Researcher: The target is a DUF982 domain-containing protein from Achromobacter: MRSIPHADAIAFRGQLASFEFPSTARDARQAARTWFEAAPDMSPAQYRDQLFIEHCKGKADSPLERRIRRDAFKQAFALAMGHIVVEEARLHALPA

The starting nanobody, numbered sequentially along its chain, is: QVQLVESGGGLVQPGGRLRLSCAASGFTSGILIMQWYRQSPGTERELVAAIDVSGGTTDYGDSVKGRFTISRDNAKTTVYLEMNSLKPEDTATYYCSALRGEKSYWGRGTQVTVSS

Backbone model:
């Protein structure tokens, strides 16, 4: 997967997730890295959703707060996956 | 720095109507959700209504659904709670809450008393 969204769209979405929900964005990025490195027997979306449940343990979110936090987690996870794929493609290109 | 000021509480008869206001000041853009909670002495705080300030999505506690309406003023950072068909069970201190980033902010509360 070498395609990424437009730079302006990525910067805007990334800033929103990072500034509004920094701990949620951080956990989402770590989840994406872990999925990529450990290759668990589940899809990225399944792993993302499992880790979101873990991220929310101990939080007293209302239903609406939880919905917004979930969207932020999904957004940050997707952006992190895109960055990981691009970085890995660059590293594979180097050894030639 | 963020201040939440509730107003509009008071004494009202059963079946009556009341409108609460919550004005948010001292904030930058970034309030995501504004909510009303209520609490009676000896009970746990209970969610009454919530609104997503950017998109207008709302949610209500089961005990008030159909009777209360949360709304916002798009020109100002004020949310309202319209309370209809009030019951003695609605007697409580009503608190406004705002979510900005990962932090919640709370007002001092306004008293609503429903009594004959």
């Amino acid at each position: 997967m070498r395609s990424i969204p437009h730079a302006d769209a990525i910067a805007f979405r990334g800033q929103l997730a990072s500034f509004e929900f920094p701990s949620t964005a951080r956990d989402a990025r770590q989840a994406a890295r872990t999925w990529f490195e450990a290759a668990p027997d589940m899809s990225p979306a399944q792993y993302r959703d499992q880790l979101f449940i873990e991220h929310c343990k101990g939080k007293a979110d209302s239903p609406l707060e939880r919905r917004i936090r979930r969207d932020a987690f999904k957004q940050a996870f997707a952006l992190a996956m895109g960055h990981i794929v691009v970085e890995e493609a660059r590293l594979h290109a180097l050894p030639a | 720095q963020v201040q939440l000021v509730e107003s509009g509480g008071g004494l009202v008869q059963p079946g009556g109507r009341l409108r609460l206001s919550c004005a948010a000041s001292g904030f930058t853009s970034g309030i995501l959700i504004m909510q009303w909670y209520r609490q009676s002495p000896g009970t746990e705080r209970e969610l009454v209504a919530a609104i997503d300030v950017s998109g207008g999505t709302t949610d209500y506690g089961d005990s008030v659904k159909g009777r209360f309406t949360i709304s916002r003023d798009n020109a100002k950072t004020t949310v309202y709670l319209e309370m209809n068909s009030l019951k003695p069970e609605d007697t409580a201190t009503y608190y406004c809450s705002a979510l900005r980033g990962e932090k919640s902010y709370w007002g001092r509360g306004t008293q609503v008393t429903v009594s004959s």

Modeller: Every structure and change in binding here is a prediction, not a measurement.

Researcher: What happens with leucine 32 to methionine, aspartate 52 to leucine, leucine 99 to isoleucine and serine 104 to threonine?

Modeller: That design ranks worse than the start. The binder's Leu32, in CDR1, originally rests on the target's Phe21, and Leu99, in CDR3, on its Glu65; the other two only graze the target. The variant has no reliable pose, and no single mutation can be blamed.

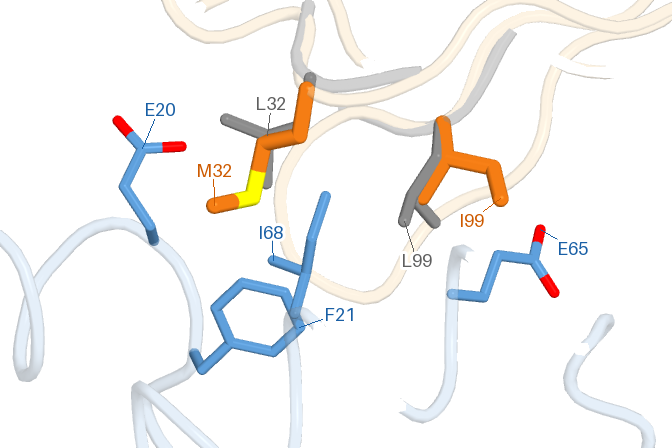
Leucine 32 to methionine and leucine 99 to isoleucine, overlaid on the earlier pose near Phe21 and Glu65, with old side chains gray, new ones orange and target residues blue. In every panel, a dashed line is a polar contact in that particular model; the text counts only contacts that most of the models share.

Researcher: And glutamate 102 to aspartate?

Modeller: Predicted binding is weaker. Glu102, in CDR3, lies along the target's Phe21 to Ser23 and hydrogen-bonds to Ser23 and the backbone of Ser23 and Thr24. No dependable pose emerges with aspartate, which keeps the charge but probably lacks the reach.

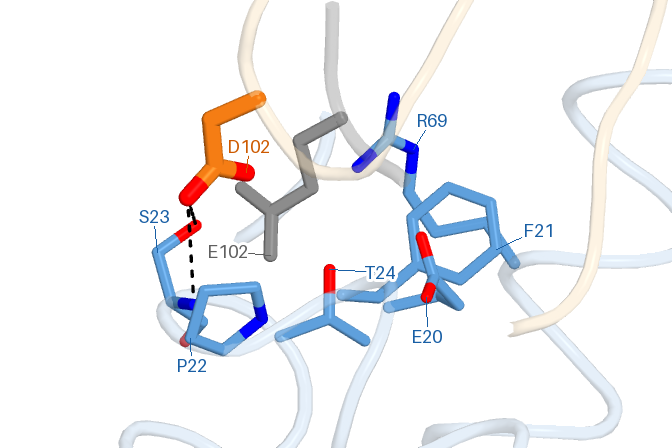
Glutamate 102 to aspartate, beside target residues Glu20 to Thr24.

Researcher: What about alanine 50 to phenylalanine?

Modeller: The calculation disfavors it. Ala50, in CDR2, sits against the target's Leu64. The variant cannot be placed confidently, perhaps because a ring crowds a spot that a methyl group already fills.

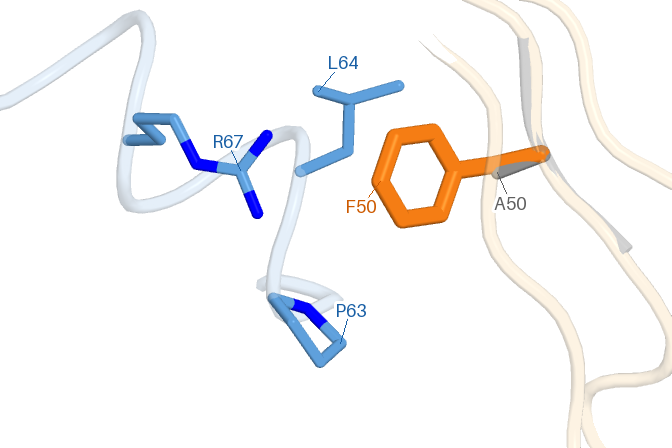
Alanine 50 to phenylalanine, on the earlier pose near target Leu64.

Researcher: Take leucine 32 to arginine, isoleucine 51 to phenylalanine, aspartate 59 to isoleucine and serine 104 to tyrosine.

Modeller: Together they rank worse, with no trustworthy pose. Of the original residues, only Leu32 makes a firm contact, with the target's Phe21. Added bulk may hurt, but the individual effects are inseparable.

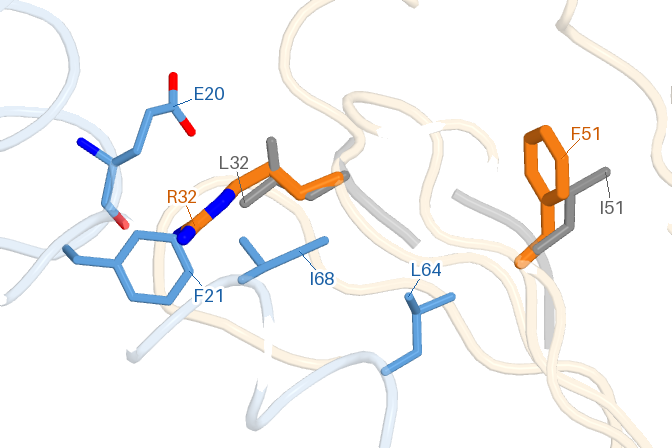
Leucine 32 to arginine and isoleucine 51 to phenylalanine, on the earlier pose near target Phe21 and Leu64.

Researcher: How about leucine 32 to phenylalanine, threonine 57 to arginine, aspartate 59 to glycine and leucine 99 to valine?

Modeller: By the model, this is less likely to bind. It alters the side chains resting on the target's Phe21, Leu64 and Glu65 all at once, with Thr57 of CDR2 being the one on Leu64. What replaces those contacts is unresolved.

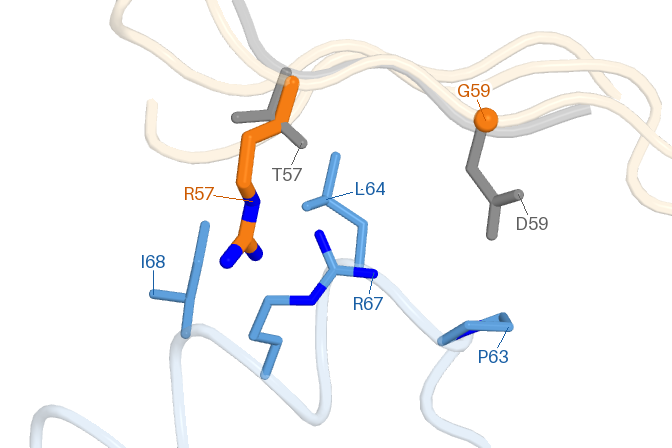
Threonine 57 to arginine and aspartate 59 to glycine, on the earlier pose near target Leu64 and Arg67.

Researcher: What does glycine 101 to alanine do?

Modeller: The ranking is essentially unchanged. Gly101, in CDR3, skims the target's Glu20 and Phe21, whereas alanine makes a backbone hydrogen bond to Glu20. The binder's Asp52 also settles against Ile68, while its Thr57 loses Leu64. These changes may cancel, and the start remains the current lead.

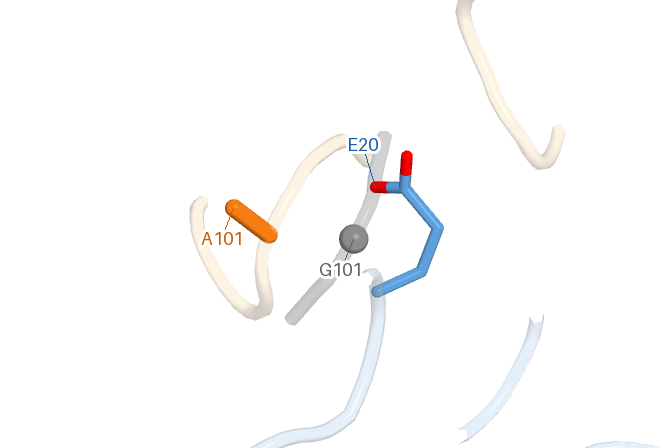
Glycine 101 to alanine, beside target Glu20.

Researcher: And threonine 57 to proline?

Modeller: It ranks worse. Thr57 leans on the target's Leu64, and the proline variant finds no convincing pose. Proline restricts the backbone and removes its amide hydrogen, which could distort CDR2.

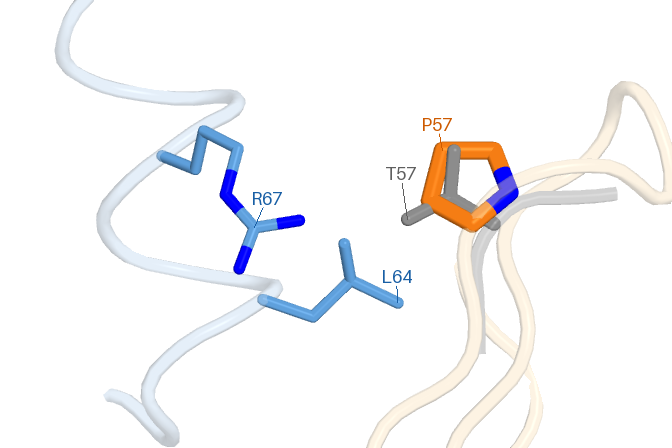
Threonine 57 to proline, on the earlier pose near target Leu64 and Arg67.

Researcher: Consider alanine 50 to threonine, leucine 99 to arginine, glycine 101 to proline and serine 104 to glycine.

Modeller: Predicted binding weakens. Ala50 and Leu99 originally meet the target's Leu64 and Glu65. Arginine might seem a natural partner for that glutamate, but there is no reliable pose to show a pairing. The proline and glycine could also reshape CDR3.

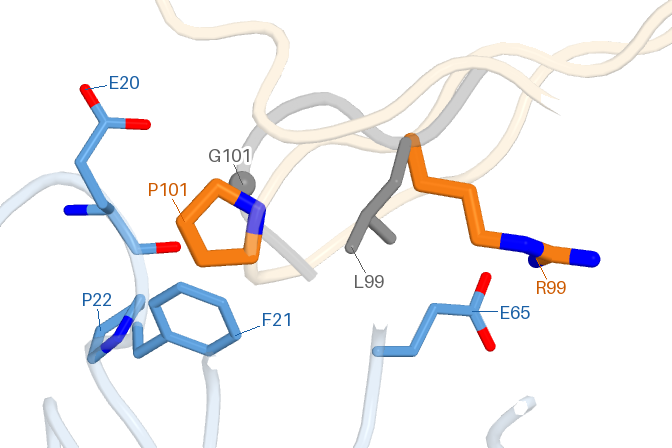
Leucine 99 to arginine and glycine 101 to proline, on the earlier pose near target Glu20 and Glu65.

Researcher: What about alanine 50 to tyrosine?

Modeller: This is disfavored, and its placement is uncertain. Both aromatic residues tried here now rank below alanine, suggesting little room against the target's Leu64.

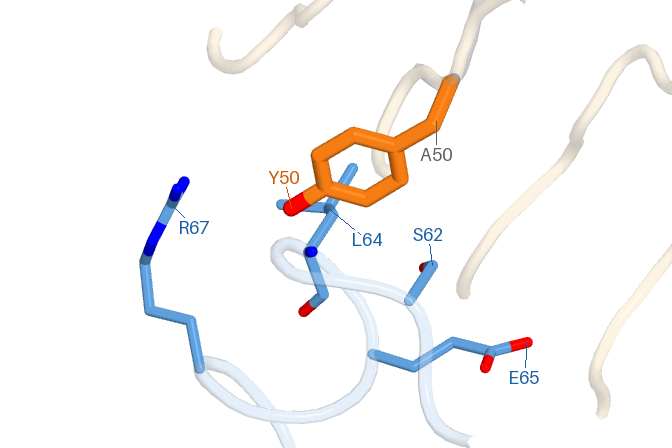
Alanine 50 to tyrosine, on the earlier pose near target Leu64 and Glu65.

Researcher: And isoleucine 33 to leucine?

Modeller: Predicted binding is stronger, and this becomes the current lead. Before and after, this CDR1 residue nestles against Leu64, Glu65 and Ile68 on a target helix, though the pose shifts. The partners alone don't explain the gain. Leucine branches farther from the backbone, which may fit this largely hydrophobic patch better.

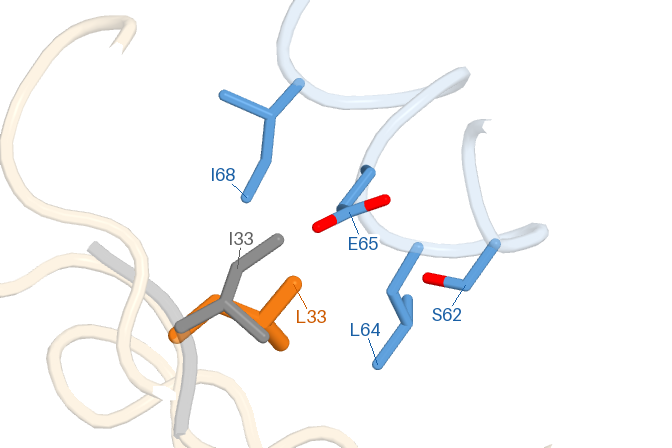
Isoleucine 33 to leucine, with target Leu64, Glu65 and Ile68.

Researcher: From that lead, what about leucine 32 to methionine, threonine 57 to valine, threonine 58 to glycine and glycine 101 to alanine?

Modeller: The design ranks far worse and has no dependable pose. In the lead, Leu32 touches the target's Phe21 and Ile68, and Thr57 touches its Leu64. Ala101 was neutral alone earlier, so the other mutations or their combination seem likelier causes.

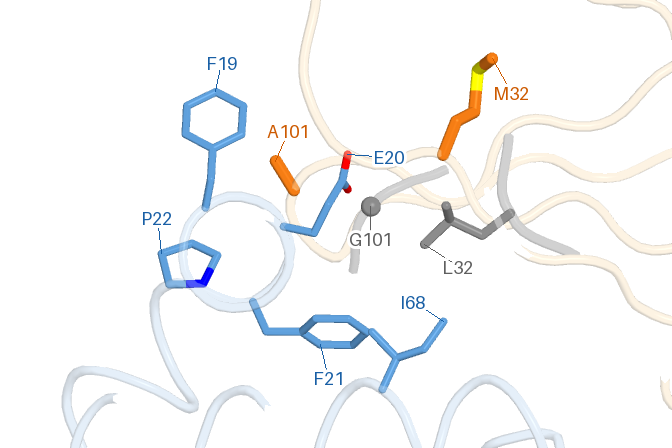
Leucine 32 to methionine and glycine 101 to alanine, near target Glu20, Phe21 and Ile68.

Researcher: How about leucine 32 to lysine, aspartate 52 to lysine, glycine 55 to serine and threonine 57 to serine?

Modeller: The calculation disfavors it, and the binder shifts. Lys32 trades the target's Phe21 and Ile68 for a salt bridge with Glu20. Position 52, which only brushed Leu64, now hydrogen-bonds to Gln15 and the Phe12 backbone. Ser57 loses Leu64, and Ser55 makes no steady contact. The binder's Leu33 leaves Leu64, Glu65 and Ile68 for Phe12 and Leu16. The new contacts apparently don't compensate for leaving that helix patch.

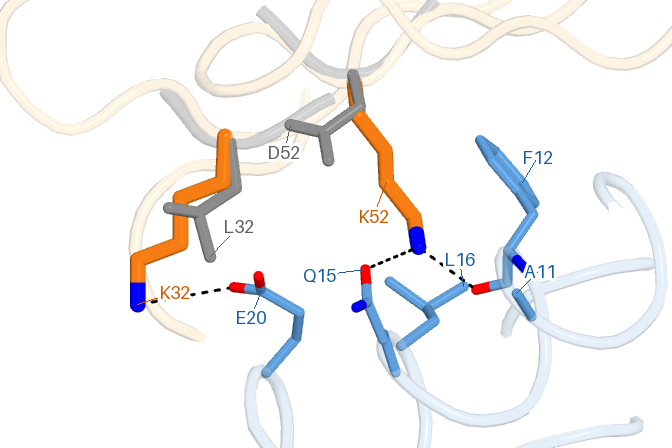
Aspartate 52 to lysine and leucine 32 to lysine, with the old binder laid onto the new pose near target Phe12, Gln15 and Glu20.

Researcher: What does leucine 33 to arginine do?

Modeller: Predicted binding is much weaker, with no credible pose. The target's Glu65 offers an opposite charge, but arginine would probably push a long, charged side chain against Leu64 and Ile68, where leucine fits.

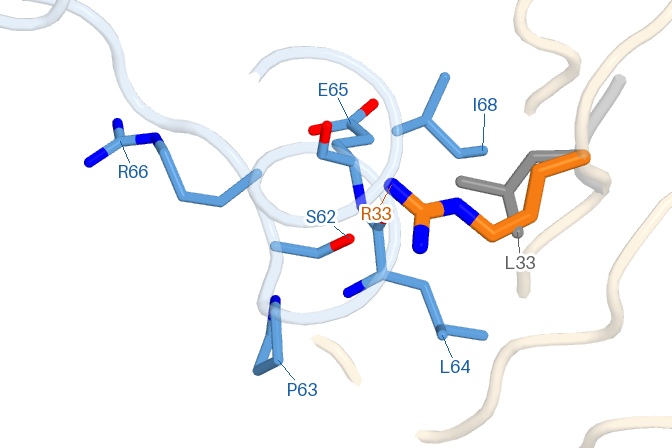
Leucine 33 to arginine, on the earlier pose near target Leu64, Glu65 and Ile68.

Researcher: Take leucine 32 to lysine, glycine 55 to serine, glycine 101 to phenylalanine and serine 104 to asparagine.

Modeller: This ranks better and becomes the current lead. Lys32 forms a salt bridge with the target's Glu20 while keeping Phe21 and Ile68, as lysine's hydrocarbon stem and charged tip allow. Phe101 lies against Phe19 and Glu20, where glycine offered little. Asn104 turns a glancing contact with Glu65 into a hydrogen bond, and Ser55 still has no steady partner.

The credit belongs to the set. Lys32 and Ser55 also appeared in the disfavored design that shifted, so they guarantee nothing by themselves.

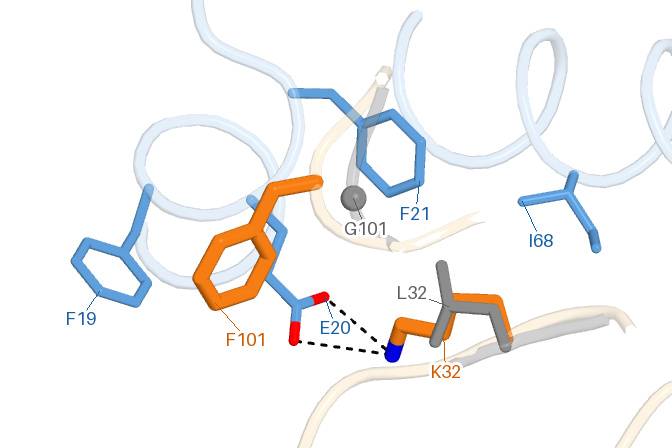
Leucine 32 to lysine and glycine 101 to phenylalanine, with target Phe19, Glu20, Phe21 and Ile68.

Researcher: From there, what about aspartate 52 to glycine?

Modeller: By the model, it is far less likely to bind, and no pose is reliable. Asp52 only grazes the target's Leu64 and Ile68, so its contacts don't explain the drop. It may support the shape of CDR2, which glycine would loosen.

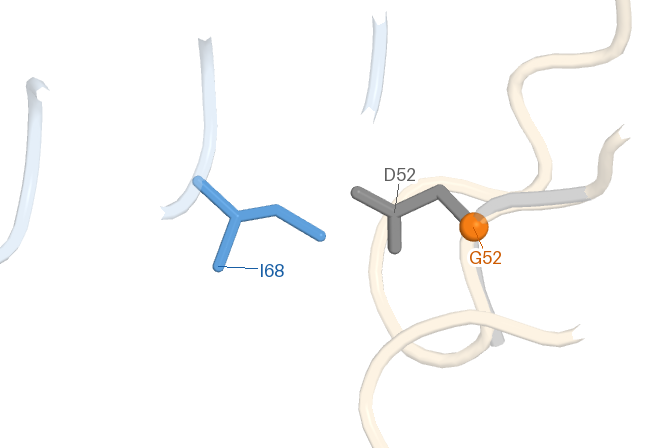
Aspartate 52 to glycine, on the earlier pose near target Ile68.

Researcher: And leucine 33 to phenylalanine?

Modeller: It ranks far worse and cannot be placed with confidence. Hydrophobicity alone seems insufficient against the target's Leu64, Glu65 and Ile68, where a rigid ring is probably too bulky.

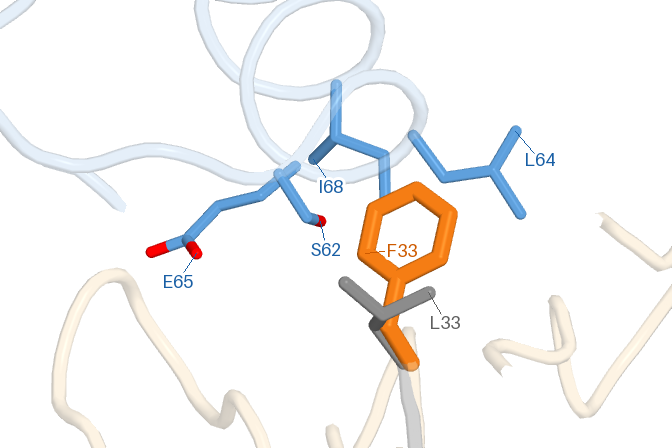
Leucine 33 to phenylalanine, on the earlier pose near target Leu64, Glu65 and Ile68.

Researcher: What happens with threonine 57 to valine?

Modeller: Predicted binding is about the same, so the lead keeps threonine. Either residue now just brushes the target's Leu64 and Arg67, suggesting the hydroxyl matters little. The binder's Glu102 gains a backbone hydrogen bond with Glu20, without a clear benefit.

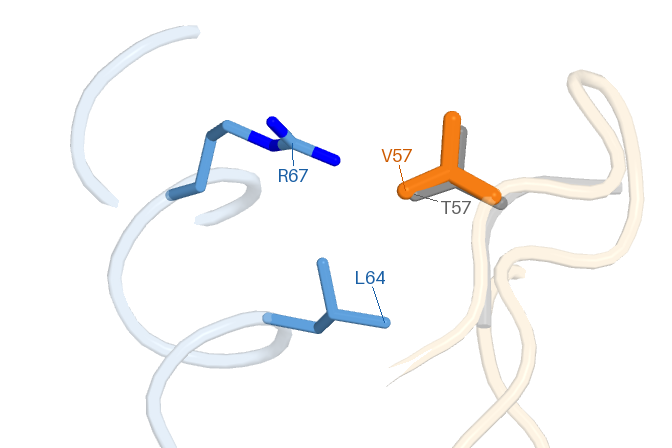
Threonine 57 to valine, near target Leu64 and Arg67.

Researcher: How about lysine 32 to glutamate, alanine 50 to methionine, aspartate 52 to glutamate and phenylalanine 101 to leucine?

Modeller: The calculation strongly disfavors it, giving no trustworthy pose. Glu32 would face the target's Glu20 with a like charge in place of the salt bridge, and Leu101 removes the ring lying on Phe19. Positions 50 and 52, both lightly touching Leu64, also grow. Any of these could contribute.

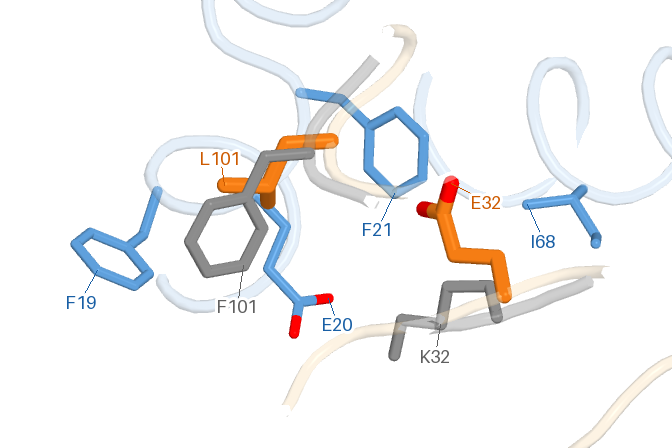
Lysine 32 to glutamate and phenylalanine 101 to leucine, on the earlier pose near target Phe19 and Glu20.

Researcher: Which design is best overall?

Modeller: The one combining Lys32, Leu33, Ser55, Phe101 and Asn104. It ranks far better than the start, with a moderately confident predicted interface: QVQLVESGGGLVQPGGRLRLSCAASGFTSGIKLMQWYRQSPGTERELVAAIDVSSGTTDYGDSVKGRFTISRDNAKTTVYLEMNSLKPEDTATYYCSALRFEKNYWGRGTQVTVSS

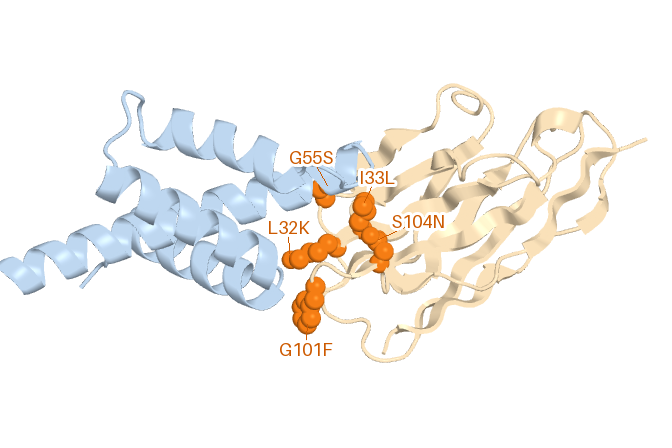
The final complex, with the target pale blue, the binder pale orange and side chains that differ from the start as orange spheres.

Researcher: What does this target want from a binder?

Modeller: The predictions favor covering two patches together. At the target's Ser62 to Ile68, they prefer leucine at binder position 33, over isoleucine and far over arginine or phenylalanine. Around it, the binder's Gln35 hydrogen-bonds to Ser62, framework Leu47 rests on that serine, Asp59 meets Leu64, and Asn104 hydrogen-bonds to Glu65.

At the target's Phe19 to Thr24, they favor the reach of glutamate at binder position 102. A positive side chain with a hydrocarbon stem at 32 and an aromatic ring at 101 also suit this patch, though Lys32, Phe101 and Asn104 are supported only as a group.

The predictions argue against aromatic rings at binder position 50, glycine at 52, proline at 57 and, less certainly, a negative charge at 32. They also discourage gaining contacts elsewhere at the cost of the target's Leu64, Glu65 and Ile68.